# Mutating a minibinder against a bacterial DUF302 domain-containing protein

The target is a bacterial DUF302 domain-containing protein: MLAGLFHWYSPYDVAQTARQLEDALKVQGFTIFTHFDHSRAAQEVGYQMLPTVVLVFGNPKGGTPLMLAAPTLAIDLPSKILIRQDKNLTVEVFFNTMAYLKERHHLINMDKEVIDFDQKVREIIRSSLRPHHRCV

The starting binder, an 86-residue minibinder, is the initial parent sequence: SDDDFDNFQEFVEILPDLQKKLGISPEVFQRAIRAYLKLSPEQARLFIEILKDLELAREFLAKFAGNRGDDVAFVEKYVEEWAKSQ

Modelled complex:
């Protein structure tokens, strides 16, 4: 268990998981700033890495007040979700929580804003990772 | 549904412990996950209940690992027969 990371399993492959999360984040008003495809980058320099993508997302309306209150937070924003396949071929999703970043950067106030943000992202992820079972 | 989400998390979280205790291969894990995803919610819940009990899991996995047919059909039949015996 890693400090500051929420963790889930996805029933979908890495590419589909990333698309579903991106779409859900956009519907909820977030901007997707970029993707980092680490496995592709690794391949370009001669290594093999199982699929690994980082989504970089945020909302300046929410992030700006936090950075004004704790300016060093800018090094860790926008927020990030990691989607990766492990060696057992399970697909994992990690979210780098604002609660952890708040502690790292000594943000003294704004507990509610941080809790609400992390809860909103958690619910987006849970909704995106729901398996589709066969109807009886 | 939120139950389907929680059940899937629970299912996948069980598998590493079973690998340590029973020595099953990652390939058998992936076959089990793929089968799980094609079950009805009721069948998926039964599958979880079997795998949560070490001795039931041992018996199931010994037979499942050797299955050469359709894994989904194997699991459906197994969990339904187990449920009737309860």
């Amino acid at each position: 268990m890693l400090a500051g990371l929420f963790h889930w399993y996805s029933p979908y492959d890495v590419a589909q998981t990333a698309r579903q999360l991106e779409d859900a984040l956009k519907v909820q008003g977030f901007t997707i700033f970029t993707h980092f495809d680490h496995s592709r980058a690794a391949q370009e320099v001669g290594y093999q890495m199982l699929p690994t993508v980082v989504l970089v997302f945020g909302n300046p309306k929410g992030g700006t007040p936090l950075m004004l209150a704790a300016p060093t937070l800018a090094i860790d924003l926008p927020s990030k979700i990691l989607i990766r396949q492990d060696k057992n071929l399970t697909v994992e999703v990690f979210f780098n929580t604002m609660a952890y970043l708040k502690e790292r950067h000594h943000l003294i106030n704004m507990d509610k804003e941080v809790i609400d943000f992390d809860q909103k992202v958690r619910e987006i992820i849970r909704s995106s990772l729901r398996p589709h079972h066969r109807c009886v | 549904s939120d139950d389907d989400f929680d059940n899937f998390q629970e299912f996948v979280e069980i598998l590493p412990d079973l690998q340590k205790k029973l020595g099953i291969s990652p390939e058998v894990f992936q076959r089990a996950i793929r089968a799980y995803l094609k079950l009805s919610p009721e069948q998926a819940r039964l599958f979880i209940e079997i795998l949560k009990d070490l001795e039931l899991a041992r018996e199931f996995l010994a037979k499942f690992a050797g299955n050469r047919g359709d894994d989904v059909a194997f699991v459906e039949k197994y969990v339904e027969e187990w449920a009737k015996s309860q």

All structures and outcomes here are computed from predicted interfaces rather than measured.

## F5H, F8E and L37M

Problem: Binder Phe5 rests against target Trp8, Arg126 and Leu129. Binder Phe8 covers target Tyr9, Ser10, Pro11 and Pro131, and binder Leu37 also meets Pro11. Is the F5H, F8E, L37M variant predicted to bind more tightly or more loosely than the parent sequence?

Solution: Far more loosely, with no reliable pose. Polar side chains probably suit this largely nonpolar patch poorly, though the mutations cannot be judged separately.

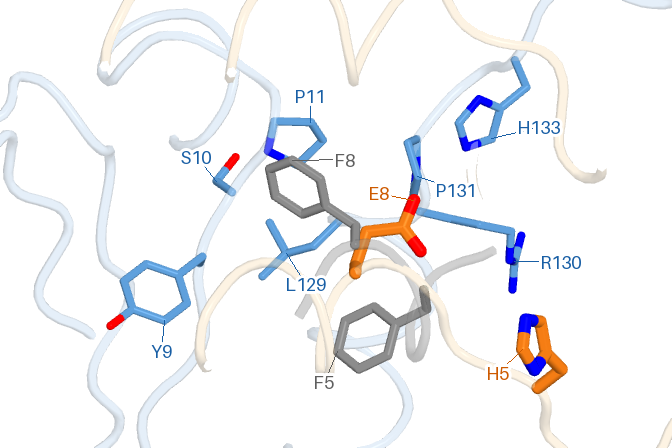
F8E and F5H, overlaid on the parent's pose near target Tyr9, Pro11 and Leu129, with old side chains gray, new ones orange and target residues blue. In every panel, a dashed line is a polar contact in that particular model; the text follows the consensus of the predictions, so the two can differ.

## L37Y

Problem: Leu37, in binder helix 2, lies against target Pro11. Suppose L37Y alone is introduced. What happens to predicted binding?

Solution: It weakens sharply, and the model cannot place the binder with confidence. A bulky ring may not fit beside Pro11.

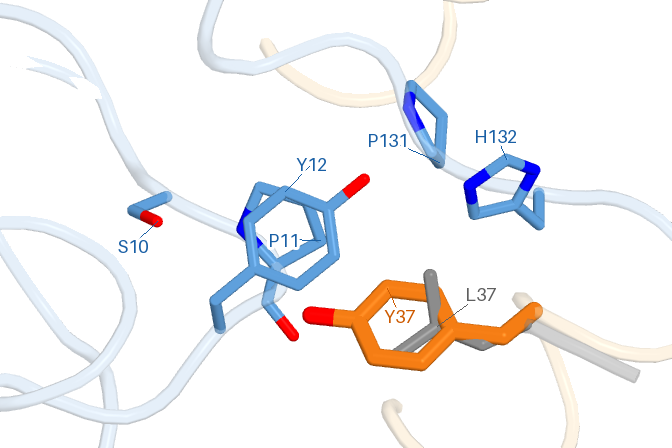
L37Y near target Pro11, Tyr12 and Pro131.

## S1E, D4I, F5Q and F8W

Problem: Binder Ser1 makes a backbone hydrogen bond to target Arg130, and binder Asp4 touches target Pro131 and His133. The binder's Phe5 and Phe8 cover the nonpolar patch. What impact do S1E, D4I, F5Q and F8W have?

Solution: Predicted binding strength falls steeply, and the pose is uncertain. Gln5 may be too polar or Trp8 too large for the binder's contact face, but neither is tested alone.

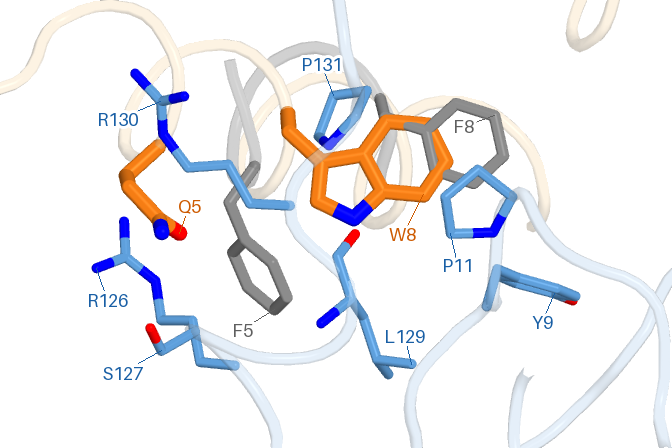
F8W and F5Q near target Tyr9, Pro11 and Leu129.

## Y36F, L37Y, L39F and A44R

Problem: Target His133 meets the side chain of binder Tyr36, the backbone of Leu39 and, faintly, Ala44. Binder Leu37 touches target Pro11. Is the Y36F, L37Y, L39F, A44R variant a stronger or weaker candidate?

Solution: Much weaker, the prediction suggests, with no dependable pose. L37Y does comparable harm alone, so little can be learned about the other three.

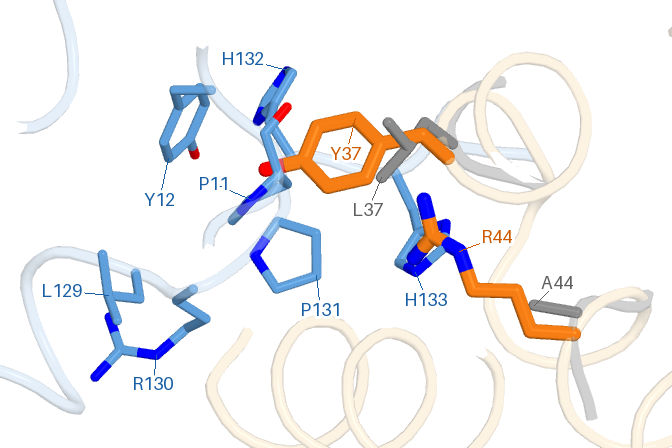
L37Y and A44R, overlaid on the parent's pose near target Pro11 and His133.

## F5W, V12P, L37F and E76Y

Problem: Besides the nonpolar contacts of binder Phe5 and Leu37, binder Val12 touches target Tyr9, and binder Glu76 forms a salt bridge with target Arg134. Does the F5W, V12P, L37F, E76Y variant bind more tightly or more loosely?

Solution: Far more loosely in the model, which finds no convincing arrangement. A proline within helix 1, extra bulk and the lost negative charge could each contribute.

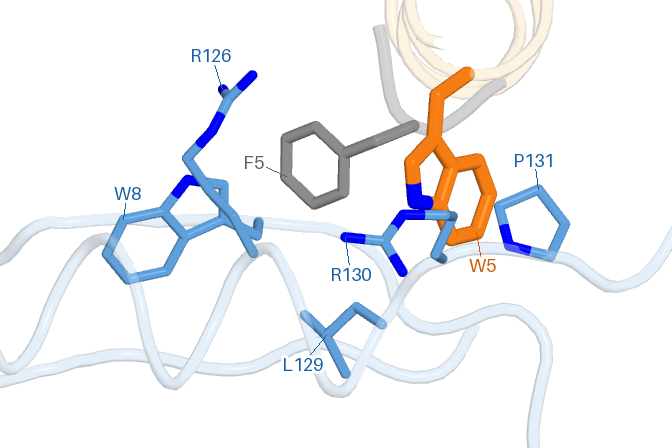
F5W, overlaid on the parent's pose near target Trp8, Arg126 and Leu129.

## Q19N, L37F and L39Y

Problem: Binder Gln19 grazes target Asn88, while binder Leu37 and Leu39 meet target Pro11 and His133, respectively. Suppose Q19N, L37F and L39Y are introduced. What happens?

Solution: Predicted binding weakens greatly, again without a trustworthy pose. The ring at binder position 37 is a suspect, given L37Y, but is not isolated here.

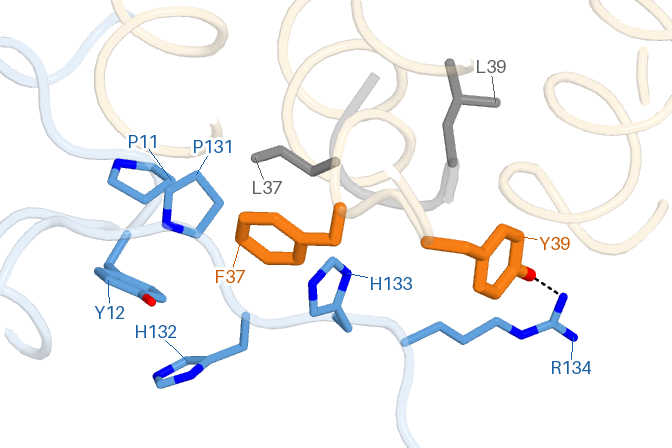
L37F and L39Y near target Pro11, His133 and Arg134.

## A83G

Problem: Ala83, near the end of binder helix 5, has no lasting contact with the target. What impact does A83G have?

Solution: Predicted binding strength is essentially unaffected. The glycine makes no steady contact either, which likely explains the result. The parent sequence stays.

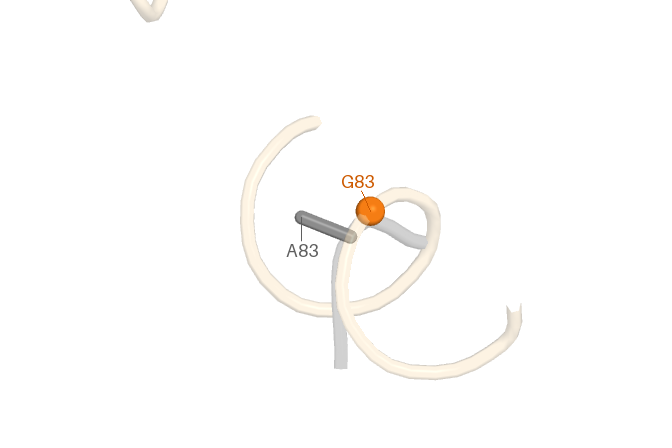
A83G, with no target residue close enough to be drawn.

## F5Q, F8W, V12E and K38W

Problem: Binder Phe5, Phe8 and Val12 line helix 1, facing target Trp8, Tyr9 and their neighbors. Binder Lys38 brushes target Arg134. Is the F5Q, F8W, V12E, K38W variant a stronger or weaker candidate?

Solution: Much weaker by prediction, with no well-defined pose. The F5Q and F8W pair has now fared badly twice, although with other mutations both times.

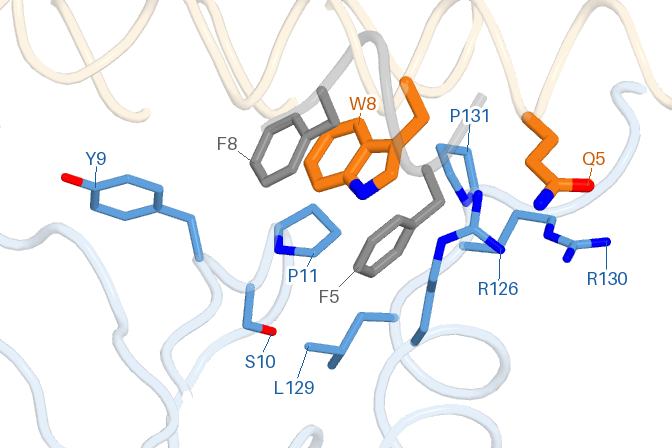
F8W and F5Q near target Tyr9, Pro11 and Arg126.

## Q9V, V12R and L37Q

Problem: Binder Gln9 touches target Trp8 and Tyr9 and hydrogen-bonds to the Tyr9 backbone. Binder Val12 and Leu37 meet target Tyr9 and Pro11, respectively. Does the Q9V, V12R, L37Q variant bind more tightly or more loosely?

Solution: Far more loosely, unfortunately, according to a prediction that leaves the pose unresolved. Valine cannot make the side-chain hydrogen bond, and two nonpolar contacts turn polar. Any of these may matter.

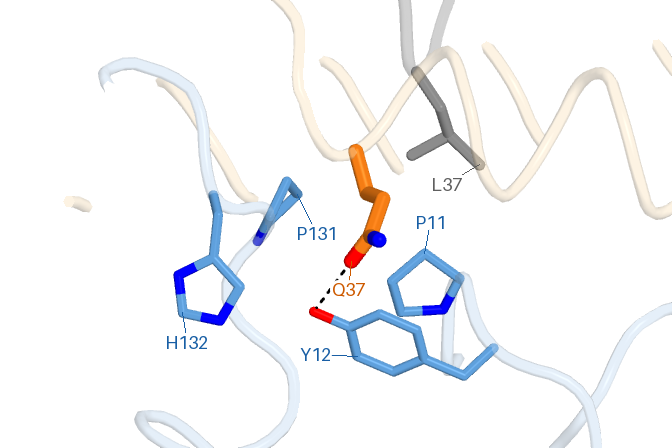
L37Q near target Pro11 and Pro131.

## S1W, P26S and Y36L

Problem: Binder Ser1, Pro26 and Tyr36 contact target Arg130, Asn88 and His133, respectively. Suppose S1W, P26S and Y36L are introduced. What happens?

Solution: Binding is predicted to weaken. Smaller residues at binder positions 26 and 36 may give up useful contact, but without a reliable pose the cause stays open.

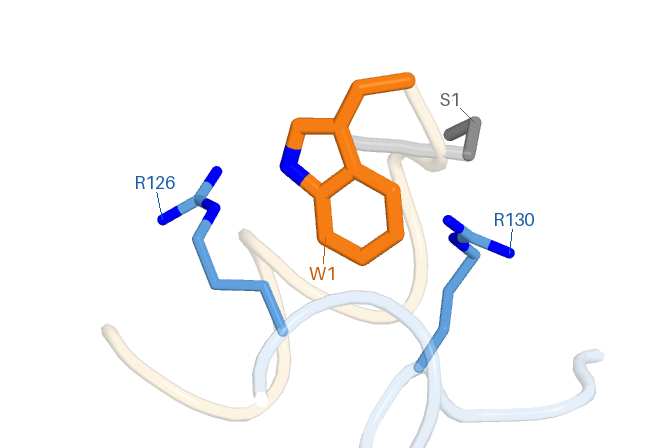
S1W, overlaid on the parent's pose near target Arg126 and Arg130.

## P16H

Problem: Pro16 sits in binder helix 1 and makes no steady contact with the target. What impact does P16H have?

Solution: Predicted binding strength increases greatly. Binder His16 now lies against target Tyr9, although binder Glu13 loses its hold on that ring and binder Gln30 loses a hydrogen bond to the target Asn88 backbone. Histidine probably offers Tyr9 a better surface, and removing proline may also steady the helix. This variant becomes the parent sequence.

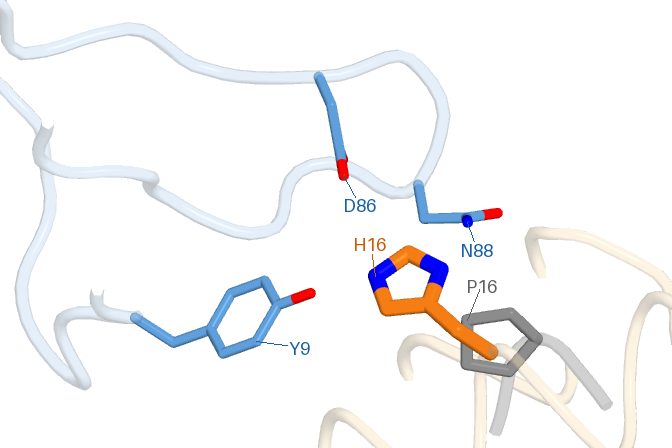
P16H near target Tyr9, Asp86 and Asn88.

## V12M, F29M, S40T and P41K

Problem: Binder Val12, Phe29 and Pro41 touch target Tyr9, Asn88 and His133, respectively. Binder Ser40 skims target His133, Arg134 and Val136. Is the V12M, F29M, S40T, P41K variant a stronger or weaker candidate?

Solution: Stronger, the model suggests. Binder Met12 reaches target Thr90 as well as Tyr9, Met29 keeps the Asn88 contact, and Thr40 settles against Arg134 and Val136. Binder Lys41 only grazes His133 and Arg134.

Elsewhere, binder Asp2 gains a salt bridge with target Arg126, and His16 gains hydrogen bonds to Asp86 and Thr90, while Gln19 loses one to Asn88. Methionine's reach and threonine's extra methyl may improve the fit, but the credit cannot be divided. All four mutations join the parent sequence.

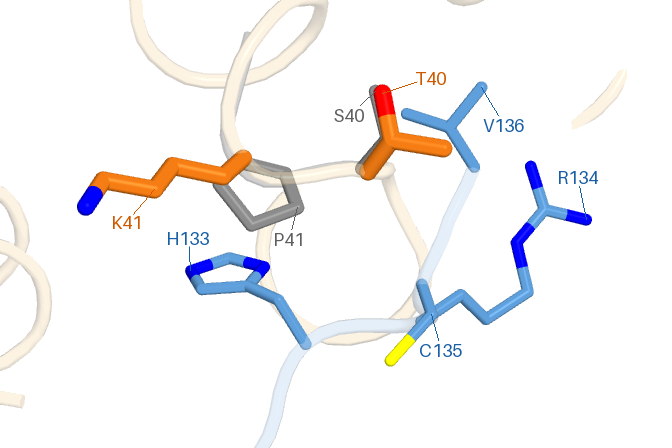
S40T and P41K near target His133, Arg134 and Val136.

## Q43K

Problem: Gln43, in binder helix 3, lightly touches target Arg134. Does the Q43K variant bind more tightly or more loosely?

Solution: Neither; it is predicted to bind about as well. The lysine has no steady target contact, and the lost touch apparently counts for little. Gln43 is retained.

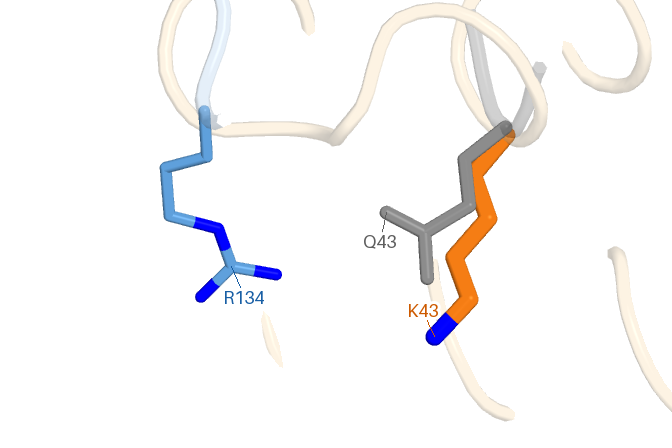
Q43K near target Arg134.

## Q19N, L39M and F64L

Problem: Binder Gln19 now rests against target Asn88, and the backbone of binder Leu39 hydrogen-bonds to target His133. Binder Phe64, in helix 4, makes no steady contact. Suppose Q19N, L39M and F64L are introduced. What happens?

Solution: Predicted binding improves. Binder Asn19 hydrogen-bonds to Asn88, and binder Met39 keeps the His133 bond while pairing backbone to backbone with target Arg134. Binder Lys41 settles against His133, and Leu64 stays off the interface.

The added hydrogen bonds plausibly help, though no mutation is isolated. Q19N also appears in the poor variant with L37F and L39Y, a reminder that a group's outcome need not describe each member. All three are carried forward.

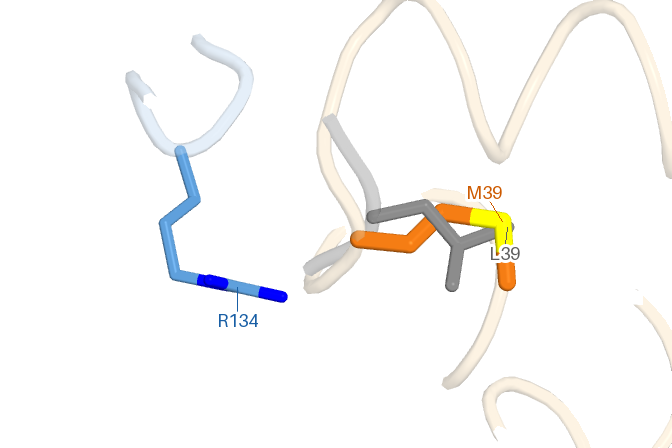
L39M near target Arg134.

## D6N, M12L and N19G

Problem: Binder Asp6 forms a salt bridge with target Arg126, Met12 touches target Tyr9 and Thr90, and Asn19 hydrogen-bonds to target Asn88. What impact do D6N, M12L and N19G have?

Solution: Predicted binding strength decreases. Binder Leu12 keeps both contacts and binder Gln9 gains one with Tyr9, but Asn6 only brushes Arg126 and Gly19 loses Asn88. The missing polar interactions are the likelier cause, and glycine may also loosen the helix. The parent sequence stays.

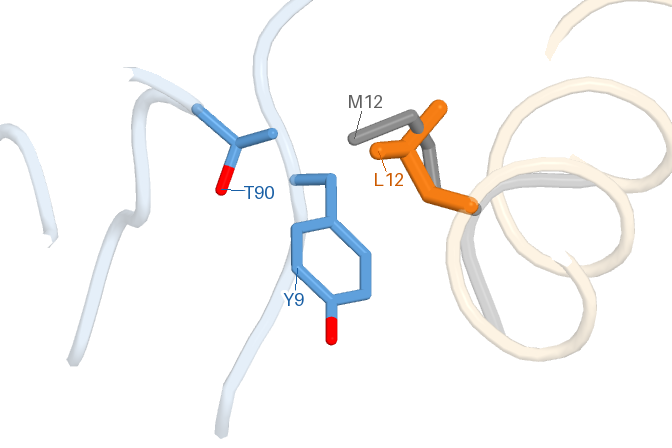
M12L near target Tyr9 and Thr90.

## L37T

Problem: Binder Leu37 still lies against target Pro11. Is the L37T variant a stronger or weaker candidate?

Solution: Neither; it seems equivalent in the model. Binder Thr37 keeps the Pro11 contact, and binder Ile33 gains one with target Thr90. Binder Asp4 loses its contact with target His133, while His16 and Gln30 lose hydrogen bonds to target Tyr9 and Asn88. Set beside L37Y, this suggests the site tolerates a smaller side chain more readily than a large ring. Leu37 is retained.

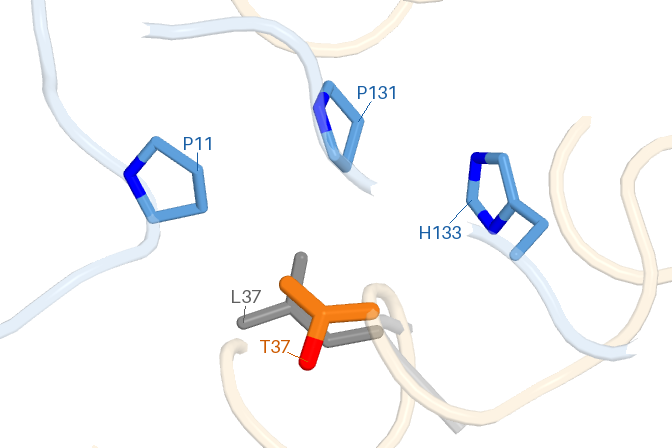
L37T near target Pro11, Pro131 and His133.

## D6E, H16L and A44G

Problem: Binder Asp6 pairs with target Arg126, and binder Ala44 grazes target His133. Binder His16 both touches and hydrogen-bonds to target Tyr9 and Thr90. Does the D6E, H16L, A44G variant bind more tightly or more loosely?

Solution: More loosely, the prediction says. Binder Glu6 preserves the salt bridge, but Leu16 keeps only nonpolar contact with Tyr9, and Gly44 makes no steady contact. Binder Met29 and Lys41 slip from target Asn88 and His133, and Met39 loses its backbone bond to Arg134. Losing histidine's polar ring is a plausible cause, though glycine could also unsettle helix 3. None is kept.

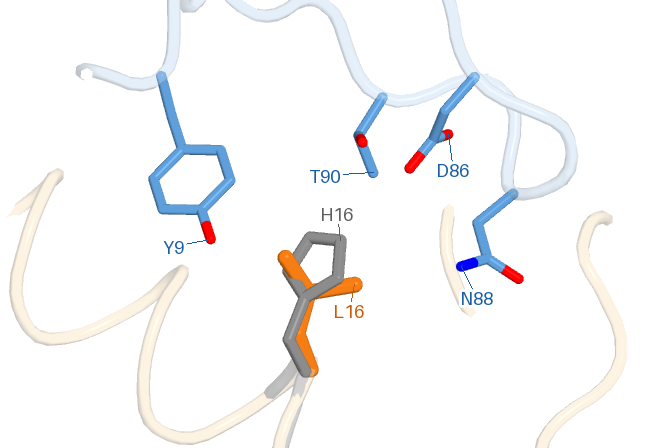
H16L near target Tyr9 and Thr90.

## F5L, F8M, E13R and I33P

Problem: Binder Phe5 and Phe8 cover the patch around target Trp8, Pro11 and Leu129. Binder Glu13 and Ile33 just brush target Tyr9 and Thr90, respectively. Suppose F5L, F8M, E13R and I33P are introduced. What happens?

Solution: Probably little change in predicted binding. Binder Leu5 touches target Arg126, Leu129 and Arg130, while Met8 touches Pro11, Leu129 and Pro131. Binder Arg13 and Gln9 lie against Tyr9, and Pro33 and Met12 reach Pro11. Binder His16 trades its Tyr9 and Thr90 hydrogen bonds for one to Asn88, and Asp4 loses His133.

Binder positions 5 and 8 thus seem to accept nonpolar side chains without rings, although the other mutations may be compensating. The parent sequence stays.

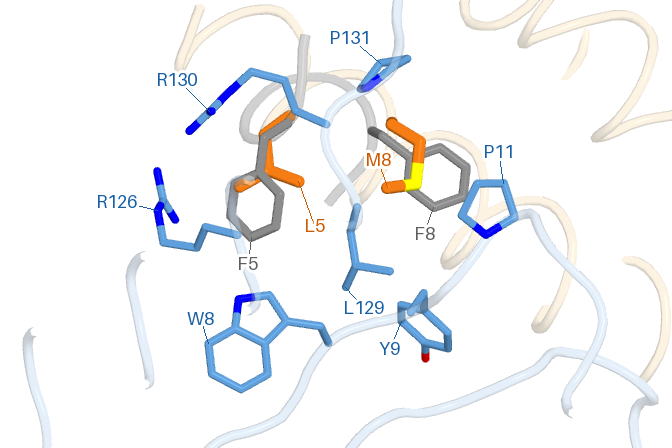
F5L and F8M near target Trp8, Pro11 and Leu129.

## E13K

Problem: Binder Glu13 makes only glancing contact with target Tyr9. What impact does E13K have?

Solution: Predicted binding strength is about the same. Lysine's touch is equally light, so charge seems unimportant here. Glu13 is retained.

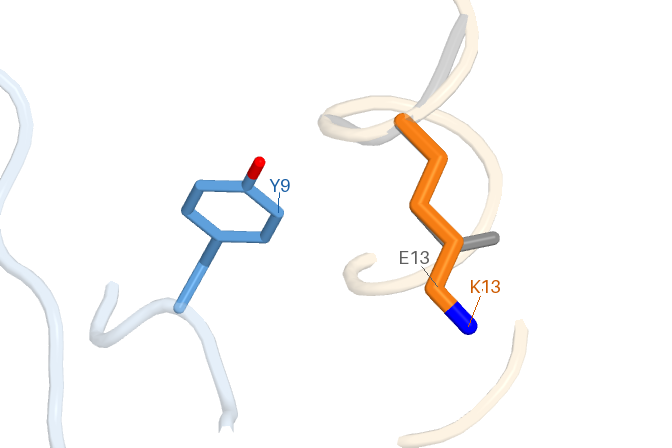
E13K near target Tyr9.

## What this target wants from a binder

The best design carries V12M, P16H, Q19N, F29M, L39M, S40T, P41K and F64L. It has a confidently modelled interface and is predicted to bind far better than the start.

Its sequence is: SDDDFDNFQEFMEILHDLNKKLGISPEVMQRAIRAYLKMTKEQARLFIEILKDLELAREFLAKLAGNRGDDVAFVEKYVEEWAKSQ

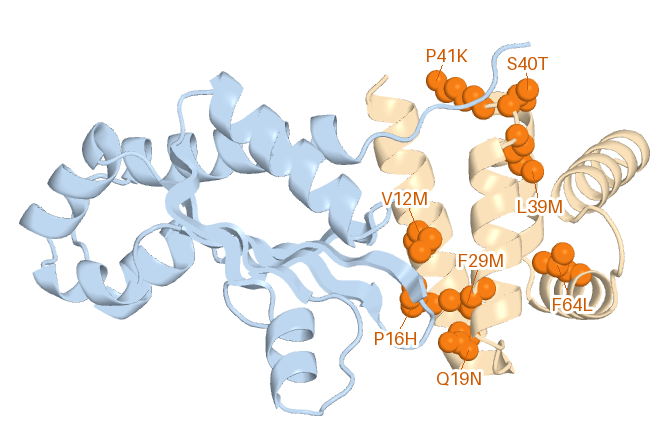
The final complex, with the target pale blue, the binder pale orange and side chains that differ from the start as orange spheres.

The predictions favor a nonpolar face on binder helix 1. Phe5 and Phe8 cover target Trp8 through Pro11, Leu129 and Pro131, with leucine and methionine tolerated in one combination. Binder Met12 extends this face to target Tyr9 and Thr90. Histidine at binder position 16, which can both pack and hydrogen-bond there, gives the clearest single predicted gain. Binder position 37 suits a modest side chain, leucine or threonine, against target Pro11.

Around this core, the predictions favor polar partners: acidic binder residues 2 and 6 for target Arg126, Gln9 for the target Tyr9 backbone, and Asn19 and Gln30 for target Asn88 and Leu89. Along target His133 to Val136, the binder supplies Tyr36, the Met39 backbone, Thr40 and Lys41, with Glu76 pairing with Arg134. These roles rest on modelled contacts and grouped mutations, so they are less certain.

The predictions argue against a large ring at binder position 37. More tentatively, they disfavor polar or oversized residues at 5 and 8, proline at 12 or 16, and removing the polar contacts at 6, 16 and 19. The substitutions tried at 13, 43 and 83 make little predicted difference.